# Shaping a nanobody against a Stenotrophomonas response regulator

This site on a Stenotrophomonas response regulator poses a mixed chemical problem. An exposed strand edge offers backbone hydrogen bonds, while the flanking helices present aliphatic side chains, a tryptophan and several arginines. A nanobody has to cover the nonpolar surface without leaving polar groups stranded. All structures and outcomes here are computed, not measured.

Target sequence: MPEARPSERNVHRGDDDQIPLPETIVIADANPWVRRELNQHLHPHFGADTIADARSPSEVLQQIADPRCRVLVIDPCMPTIGQTDGIPLLRRVCCLRRDLQILVLARQPQNLLRDKALPRQIAHVCGKNISAAWLRRFIDRALAEAEAA

Starting nanobody: QVQLVESGGGLVQAGGSLRLSCAVSGRTSDYNALGWFRQAPGKEREFVAGIIITEDMLYVADSAKGRFTISRDNAKNSVYLQMDSLKPEDTALYYCAAGRADPDTPFTDPSKVAYWGQGTQVTVSS

Predicted structure:
Amino acid sequence: MPEARPSERNVHRGDDDQIPLPETIVIADANPWVRRELNQHLHPHFGADTIADARSPSEVLQQIADPRCRVLVIDPCMPTIGQTDGIPLLRRVCCLRRDLQILVLARQPQNLLRDKALPRQIAHVCGKNISAAWLRRFIDRALAEAEAA
Amino acid sequence: QVQLVESGGGLVQAGGSLRLSCAVSGRTSDYNALGWFRQAPGKEREFVAGIIITEDMLYVADSAKGRFTISRDNAKNSVYLQMDSLKPEDTALYYCAAGRADPDTPFTDPSKVAYWGQGTQVTVSS
Repeated sequence: MPEARPSERNVHRGDDDQIPLPETIVIADANPWVRRELNQHLHPHFGADTIADARSPSEVLQQIADPRCRVLVIDPCMPTIGQTDGIPLLRRVCCLRRDLQILVLARQPQNLLRDKALPRQIAHVCGKNISAAWLRRFIDRALAEAEAA
Repeated sequence: QVQLVESGGGLVQAGGSLRLSCAVSGRTSDYNALGWFRQAPGKEREFVAGIIITEDMLYVADSAKGRFTISRDNAKNSVYLQMDSLKPEDTALYYCAAGRADPDTPFTDPSKVAYWGQGTQVTVSS
């Protein structure tokens, strides 16, 4: 089914219930090439309207403040003055949104998972080269879990 | 033909720590996932933590979040479970497990595990 904006006006009531809400998924990474690649993996499956980018810690916090955001895919090591550790950002995210489904992307996932300061809400950490199929399926399950809650 | 041998179990006081090890041998083409499951007396075997090797993906069960860390040493072909802040409810027989996972069959269902170790007992006293 085409997702072209002008040709999909009010297809039927069942489609409204199944259409992903705008900005339900946030992709957060300081590197624009990483964000582009992740969006290319996700756009064919979820549609561009459901995905929002965050380029900085402040944009992450802004995006997750909207309760329509249900899933966050994040590299928390975003450049900030004097801080290279992503743990403080993850703590703030988890404090603000205990209901958020989070996938952390890391260069060295095992090193991050060993960090005892990692918030308890963080259960999934993977490499940045995660395949499109695994990423899409994680998001599918995360969205289904969020709807069941 | 994959063989899994656990070690590192024992008796520990609540709040203490243990590190479980699992030596993995056999054909590496038979698995892309390694992990730990546990079985408490009278309960079903349940997932604790896992690694999807091909995706470098690590994940832990809700009951283990913030307390248990899974890791792998590819050179030694071993997988480890670091267990901190142990509680009496963590008392169980802990199994190393191997199998093949894909996006539709994640490595959390004991019925989908292809290979089990014999288990190592962890007992946490209050």

Numbering is sequential along each chain, not by an antibody scheme. Each mutant changes the nanobody and is compared with the parent, the best design so far.

## 1. Phenylalanine in place of Leu58

Leu58, in CDR2, lies against target Pro109, Gln110 and Leu113 and pairs its backbone with target Val125. With phenylalanine, predicted binding is improved, and this mutant becomes the parent. The ring keeps the same partners and probably covers them more fully.

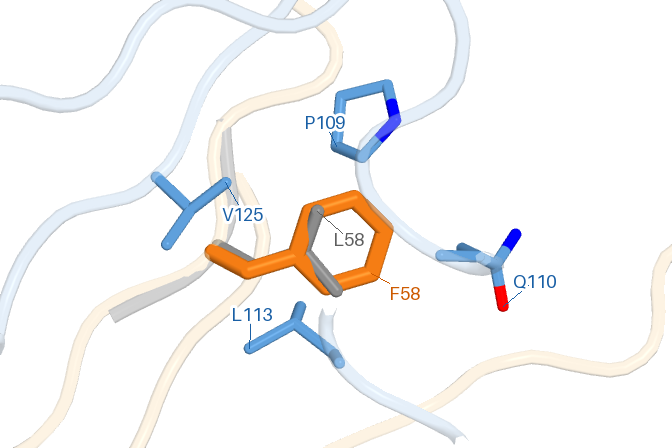
Phenylalanine (orange) in place of Leu58 (gray), with target Pro109, Gln110, Leu113 and Val125 (blue). Each close-up shows one of several predicted models, with close polar atoms joined by dashes; the description keeps to bonds found in a majority of the models.

## 2. Glutamate in place of Ala101

Ala101, in CDR3, rests on target Trp134. Computed binding goes down sharply. Glutamate still reaches the tryptophan, but a larger, charged group is probably costly beside that ring.

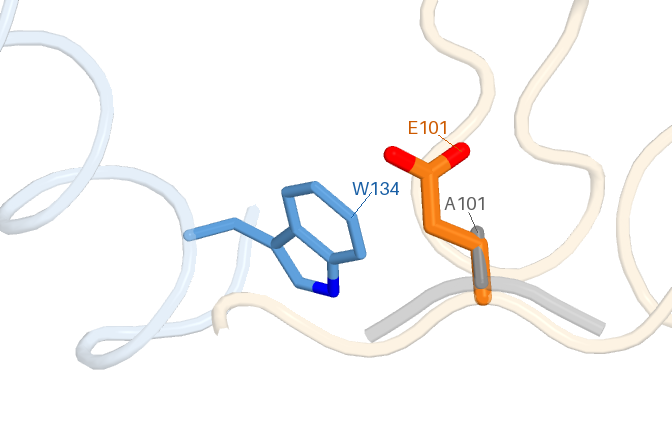
Glutamate in place of Ala101, with target Trp134.

## 3. Alanine in place of Ile52

Ile52 meets target Trp134 from CDR2. The mutant is predicted to bind far more weakly. Alanine still touches the ring but presumably covers less of it, and neighboring contacts shift, with binder Glu55 losing a hydrogen bond to target Ser131.

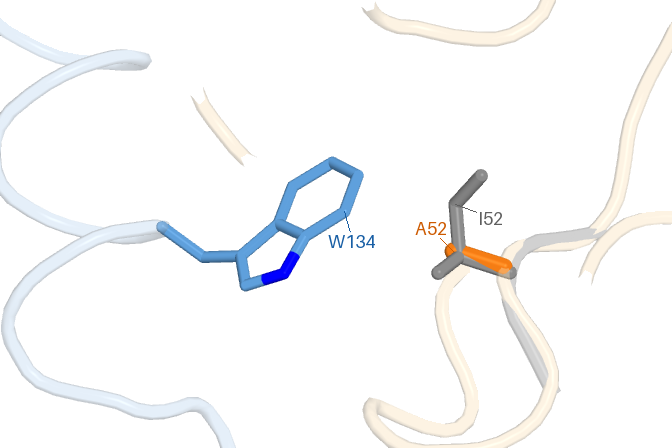
Alanine in place of Ile52, with target Trp134.

## 4. Tyrosine in place of Pro106

Pro106, in CDR3, leans on target Arg141. Predicted binding is essentially unchanged, so proline stays. Tyrosine also reaches target Trp134 and Arg137, a reminder that extra contact need not bring a benefit.

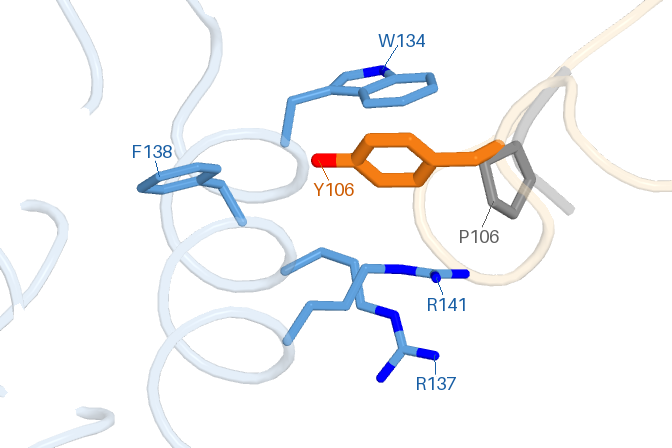
Tyrosine in place of Pro106, with target Trp134, Arg137, Phe138 and Arg141.

## 5. Threonine in place of Pro103

Pro103, in CDR3, nestles against target Ala133, Trp134 and Arg137, its backbone hydrogen-bonded to the arginine. The change is predicted to be damaging. Threonine retains these contacts, so the cost may lie in losing proline's rigidity or shape.

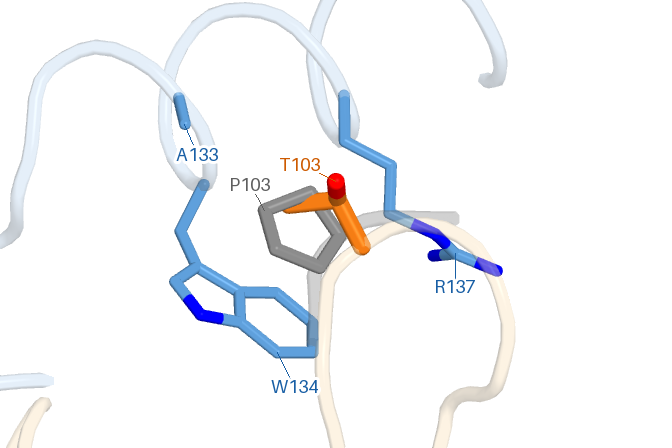
Threonine in place of Pro103, with target Ala133, Trp134 and Arg137.

## 6. Leucine in place of Pro103

The same proline, on the same target helix, now becomes leucine. Predicted binding is greatly reduced, and no reliable bound arrangement emerges. Taken with threonine, this suggests that the compact ring matters more than hydrophobicity alone.

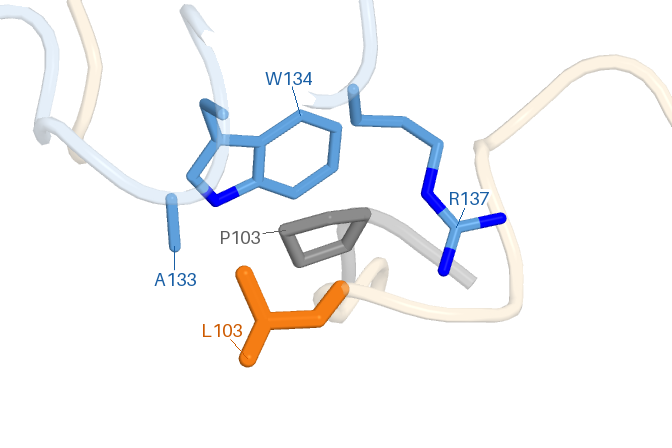
Leucine in place of Pro103, with target Ala133, Trp134 and Arg137.

## 7. Valine in place of Ile52

This change shortens the isoleucine lying on target Trp134 by one carbon. It is predicted to be tolerated, without gain, and the parent stands. Valine keeps the contact, and its branched side chain probably supplies bulk that alanine lacks.

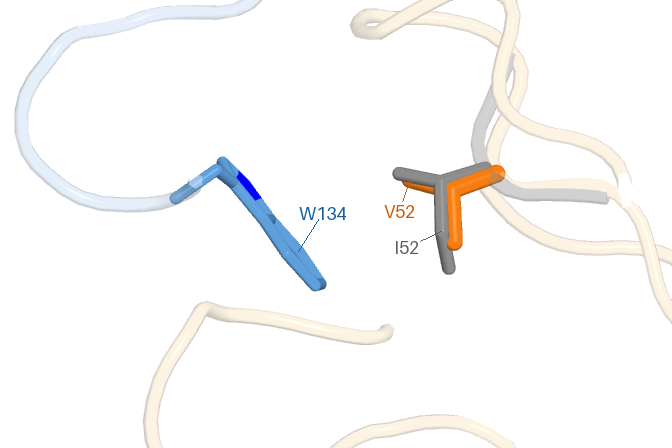
Valine in place of Ile52, with target Trp134.

## 8. Glycine in place of Glu55

Glu55, in CDR2, hydrogen-bonds to the backbone and side chain of target Ser131 and lies along Trp134. Computed binding goes down steeply, leaving the complex too uncertain to read. Glycine cannot supply those side-chain interactions and may also loosen the loop.

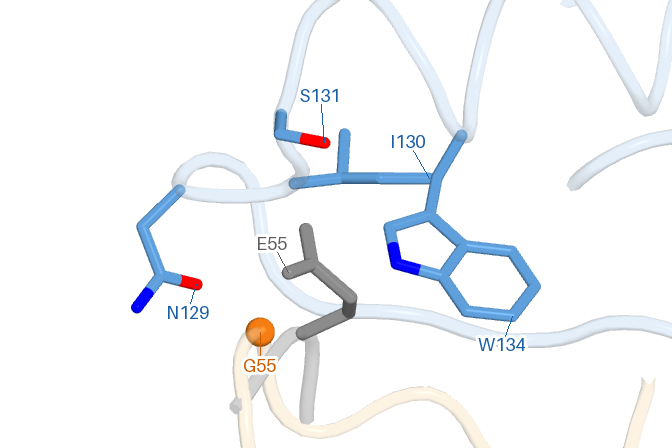
Glycine in place of Glu55, with target Asn129, Ile130, Ser131 and Trp134.

## 9. Phenylalanine in place of Met57, arginine in place of Asp102

Met57, in CDR2, contacts target Cys126, while Asp102, in CDR3, only grazes target Trp134. The pair is predicted to be severely damaging. The nanobody cannot be placed reliably, and the effects of the ring and the charge reversal cannot be separated.

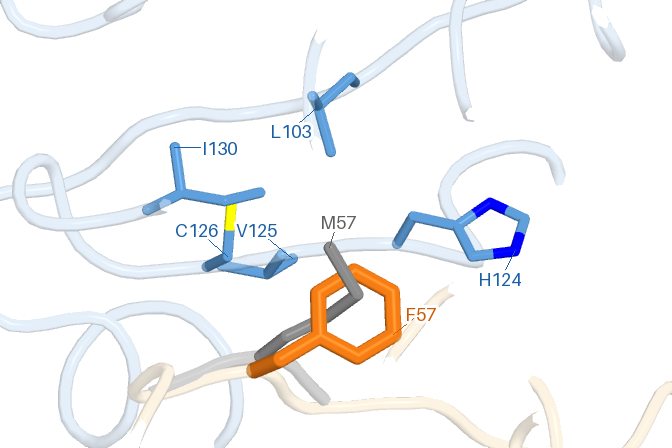
Phenylalanine in place of Met57, with target His124, Val125, Cys126 and Ile130.

## 10. Isoleucine in place of Phe58

Phe58 covers target Pro109, Gln110 and Leu113 while pairing with Val125. This mutant is predicted to bind much more weakly. Isoleucine keeps those partners, but binder Val60 loses its backbone bond and packing with target Ala123. Branching next to the backbone, absent in leucine and phenylalanine, may disturb the strand pairing.

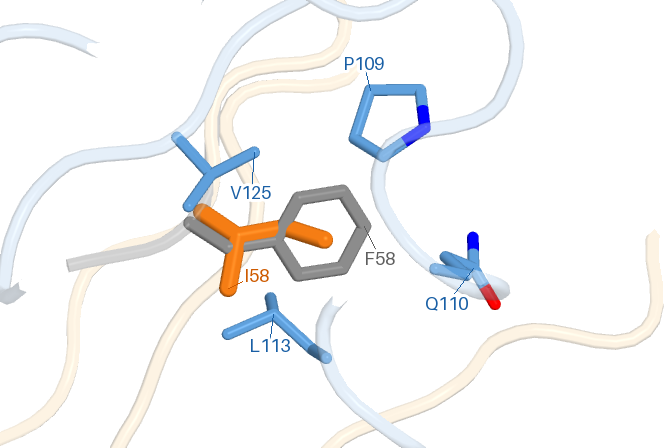
Isoleucine in place of Phe58, with target Pro109, Gln110, Leu113 and Val125.

## 11. Isoleucine in place of both Glu55 and Met57

Glu55 engages target Ser131 and Trp134, and Met57 sits against target Cys126. Predicted binding is greatly reduced, with no dependable model of the complex. Losing glutamate's hydrogen bonds would fit the glycine result, though either change could be responsible.

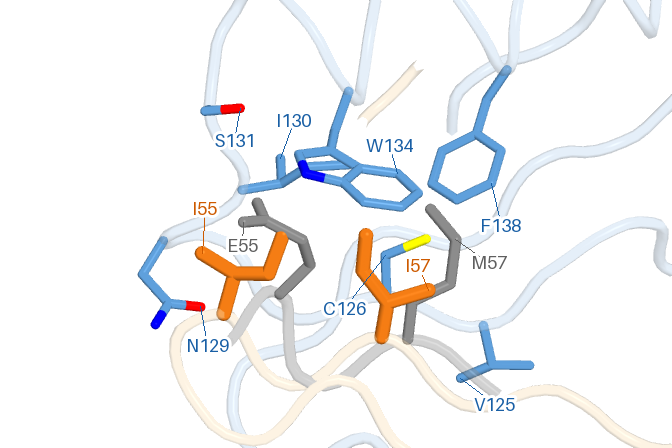
Isoleucines in place of Glu55 and Met57, with target Cys126, Ser131 and Trp134.

## 12. Leucine in place of Tyr59, tyrosine in place of Asp102

Tyr59, in CDR2, rests against target His124, and Asp102 skims target Trp134. Computed binding goes far down. Both new residues only brush those partners, and binder Val60 loses its backbone bond to target Ala123. Tyr59 may support the strand pairing, but this mutant does not isolate it.

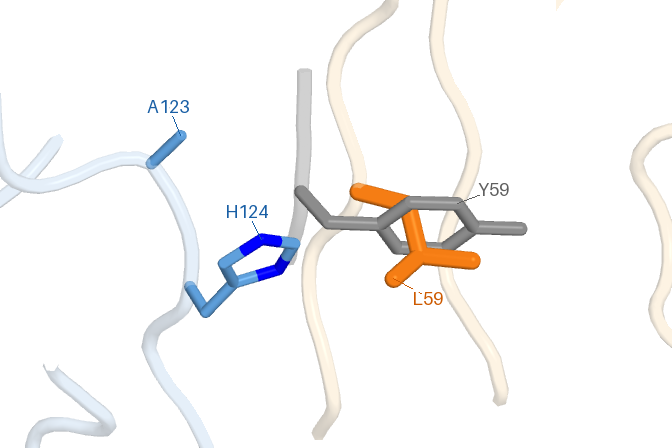
Leucine in place of Tyr59, with target Ala123 and His124.

## 13. Tyrosine in place of Phe58, threonine in place of Asp102

Phe58 lies across target Pro109, Gln110 and Leu113, whereas Asp102 hardly reaches target Trp134. Together the changes are predicted to be advantageous, and both pass into the parent. Tyr58 keeps the ring's contacts and adds a hydrogen bond to target Gln110, while Thr102 remains peripheral. That bond is a plausible contributor, but neither change can take sole credit.

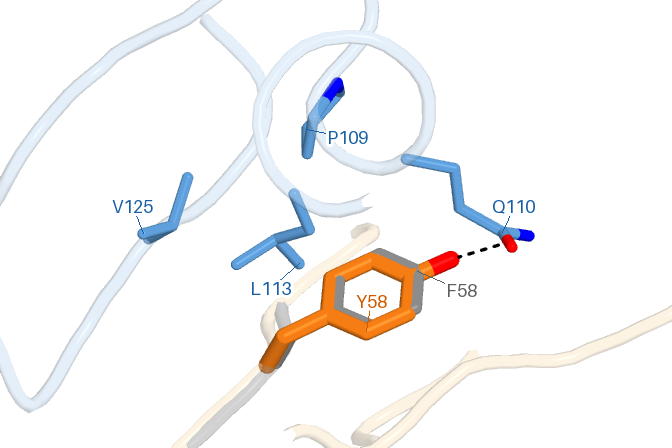
Tyrosine in place of Phe58, with target Pro109, Gln110, Leu113 and Val125.

## 14. Phenylalanine in place of Tyr58, aspartate in place of Pro106

Tyr58 hydrogen-bonds to target Gln110, and Pro106 now only brushes target Trp134 and Arg141. Predicted binding is about the same, and neither change is kept. Asp106 forms a salt bridge with Arg141, but the Gln110 bond disappears, as does the bridge from binder Asp104 to target Arg137. Gains and losses may cancel.

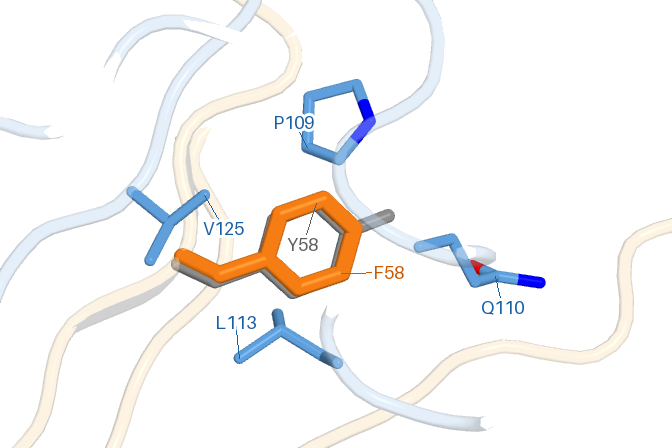
Phenylalanine in place of Tyr58, with target Pro109, Gln110, Leu113 and Val125.

## 15. Phenylalanine in place of Thr102

Thr102 makes glancing contact with target Trp134. The mutant is predicted to bind more weakly. Phenylalanine engages the tryptophan no further, and although polar contacts shift elsewhere, they do not clearly explain the loss.

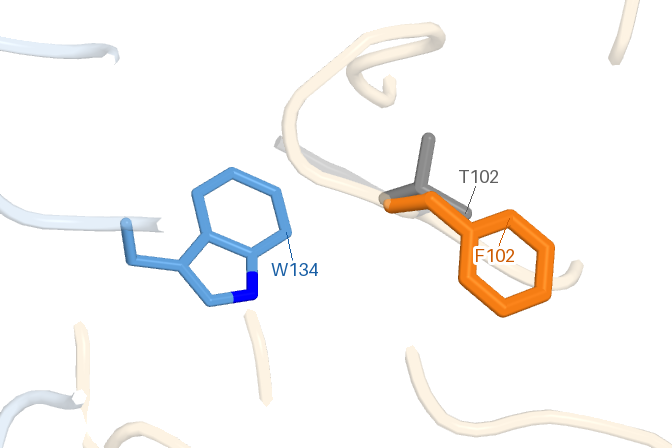
Phenylalanine in place of Thr102, with target Trp134.

## 16. Tyrosine in place of Met57

Met57 touches Cys126 on the target strand. Computed binding goes up, making this mutant the parent. Tyrosine keeps that contact, extends to target His124 and Trp134, and hydrogen-bonds to the histidine, probably tying strand and helix together. A ring evidently fits here, so the loss in mutant 9 may reflect the missing hydroxyl or binder Arg102.

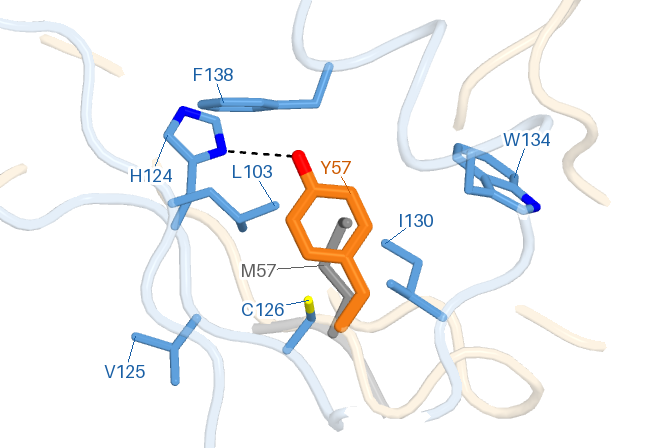
Tyrosine in place of Met57, with target His124, Cys126, Trp134 and Phe138.

## 17. Proline in place of Thr102

Thr102 sits at the fringe of target Trp134. With proline, predicted binding is reduced. The new residue has no stable target contact, and its neighbors Ala101 and Pro103 lose touch with target Trp134 and Ala133, respectively. Proline's restricted backbone probably reshapes CDR3.

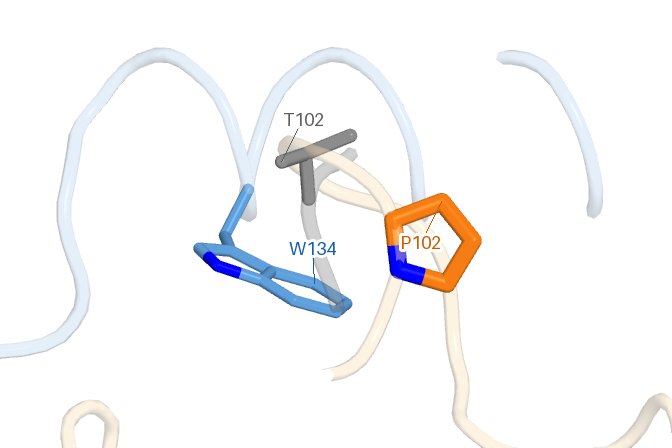
Proline in place of Thr102, with target Trp134.

## The resulting design

Mutant 16 is the best overall. It carries Tyr57, Tyr58 and Thr102 and is predicted to bind far more tightly than the starting nanobody, through a confidently modelled interface.

Final nanobody: QVQLVESGGGLVQAGGSLRLSCAVSGRTSDYNALGWFRQAPGKEREFVAGIIITEDYYYVADSAKGRFTISRDNAKNSVYLQMDSLKPEDTALYYCAAGRATPDTPFTDPSKVAYWGQGTQVTVSS

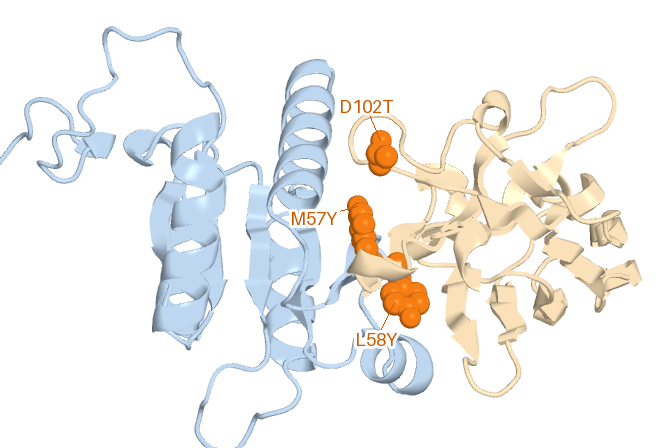
The final complex, with the target pale blue, the nanobody pale orange and side chains that differ from the start as orange spheres.

## What this target wants

The predictions favor a binder whose backbone at positions 56, 58 and 60 pairs with target Gly127, Val125 and Ala123. Along this stretch they favor tyrosine at 57, reaching target His124 and Trp134, an aromatic ring at 58 over target Pro109, Gln110 and Leu113, and probably tyrosine at 59.

Around target Trp134, the preferred binder residues are isoleucine or valine at 52, glutamate at 55 to bond with target Ser131, a small alanine at 101 and proline at 103. Position 106 appears more forgiving. The predictions argue against trimming 52 to alanine, removing the side chain at 55, isoleucine at 58, glutamate at 101, phenylalanine or proline at 102, and threonine or leucine at 103.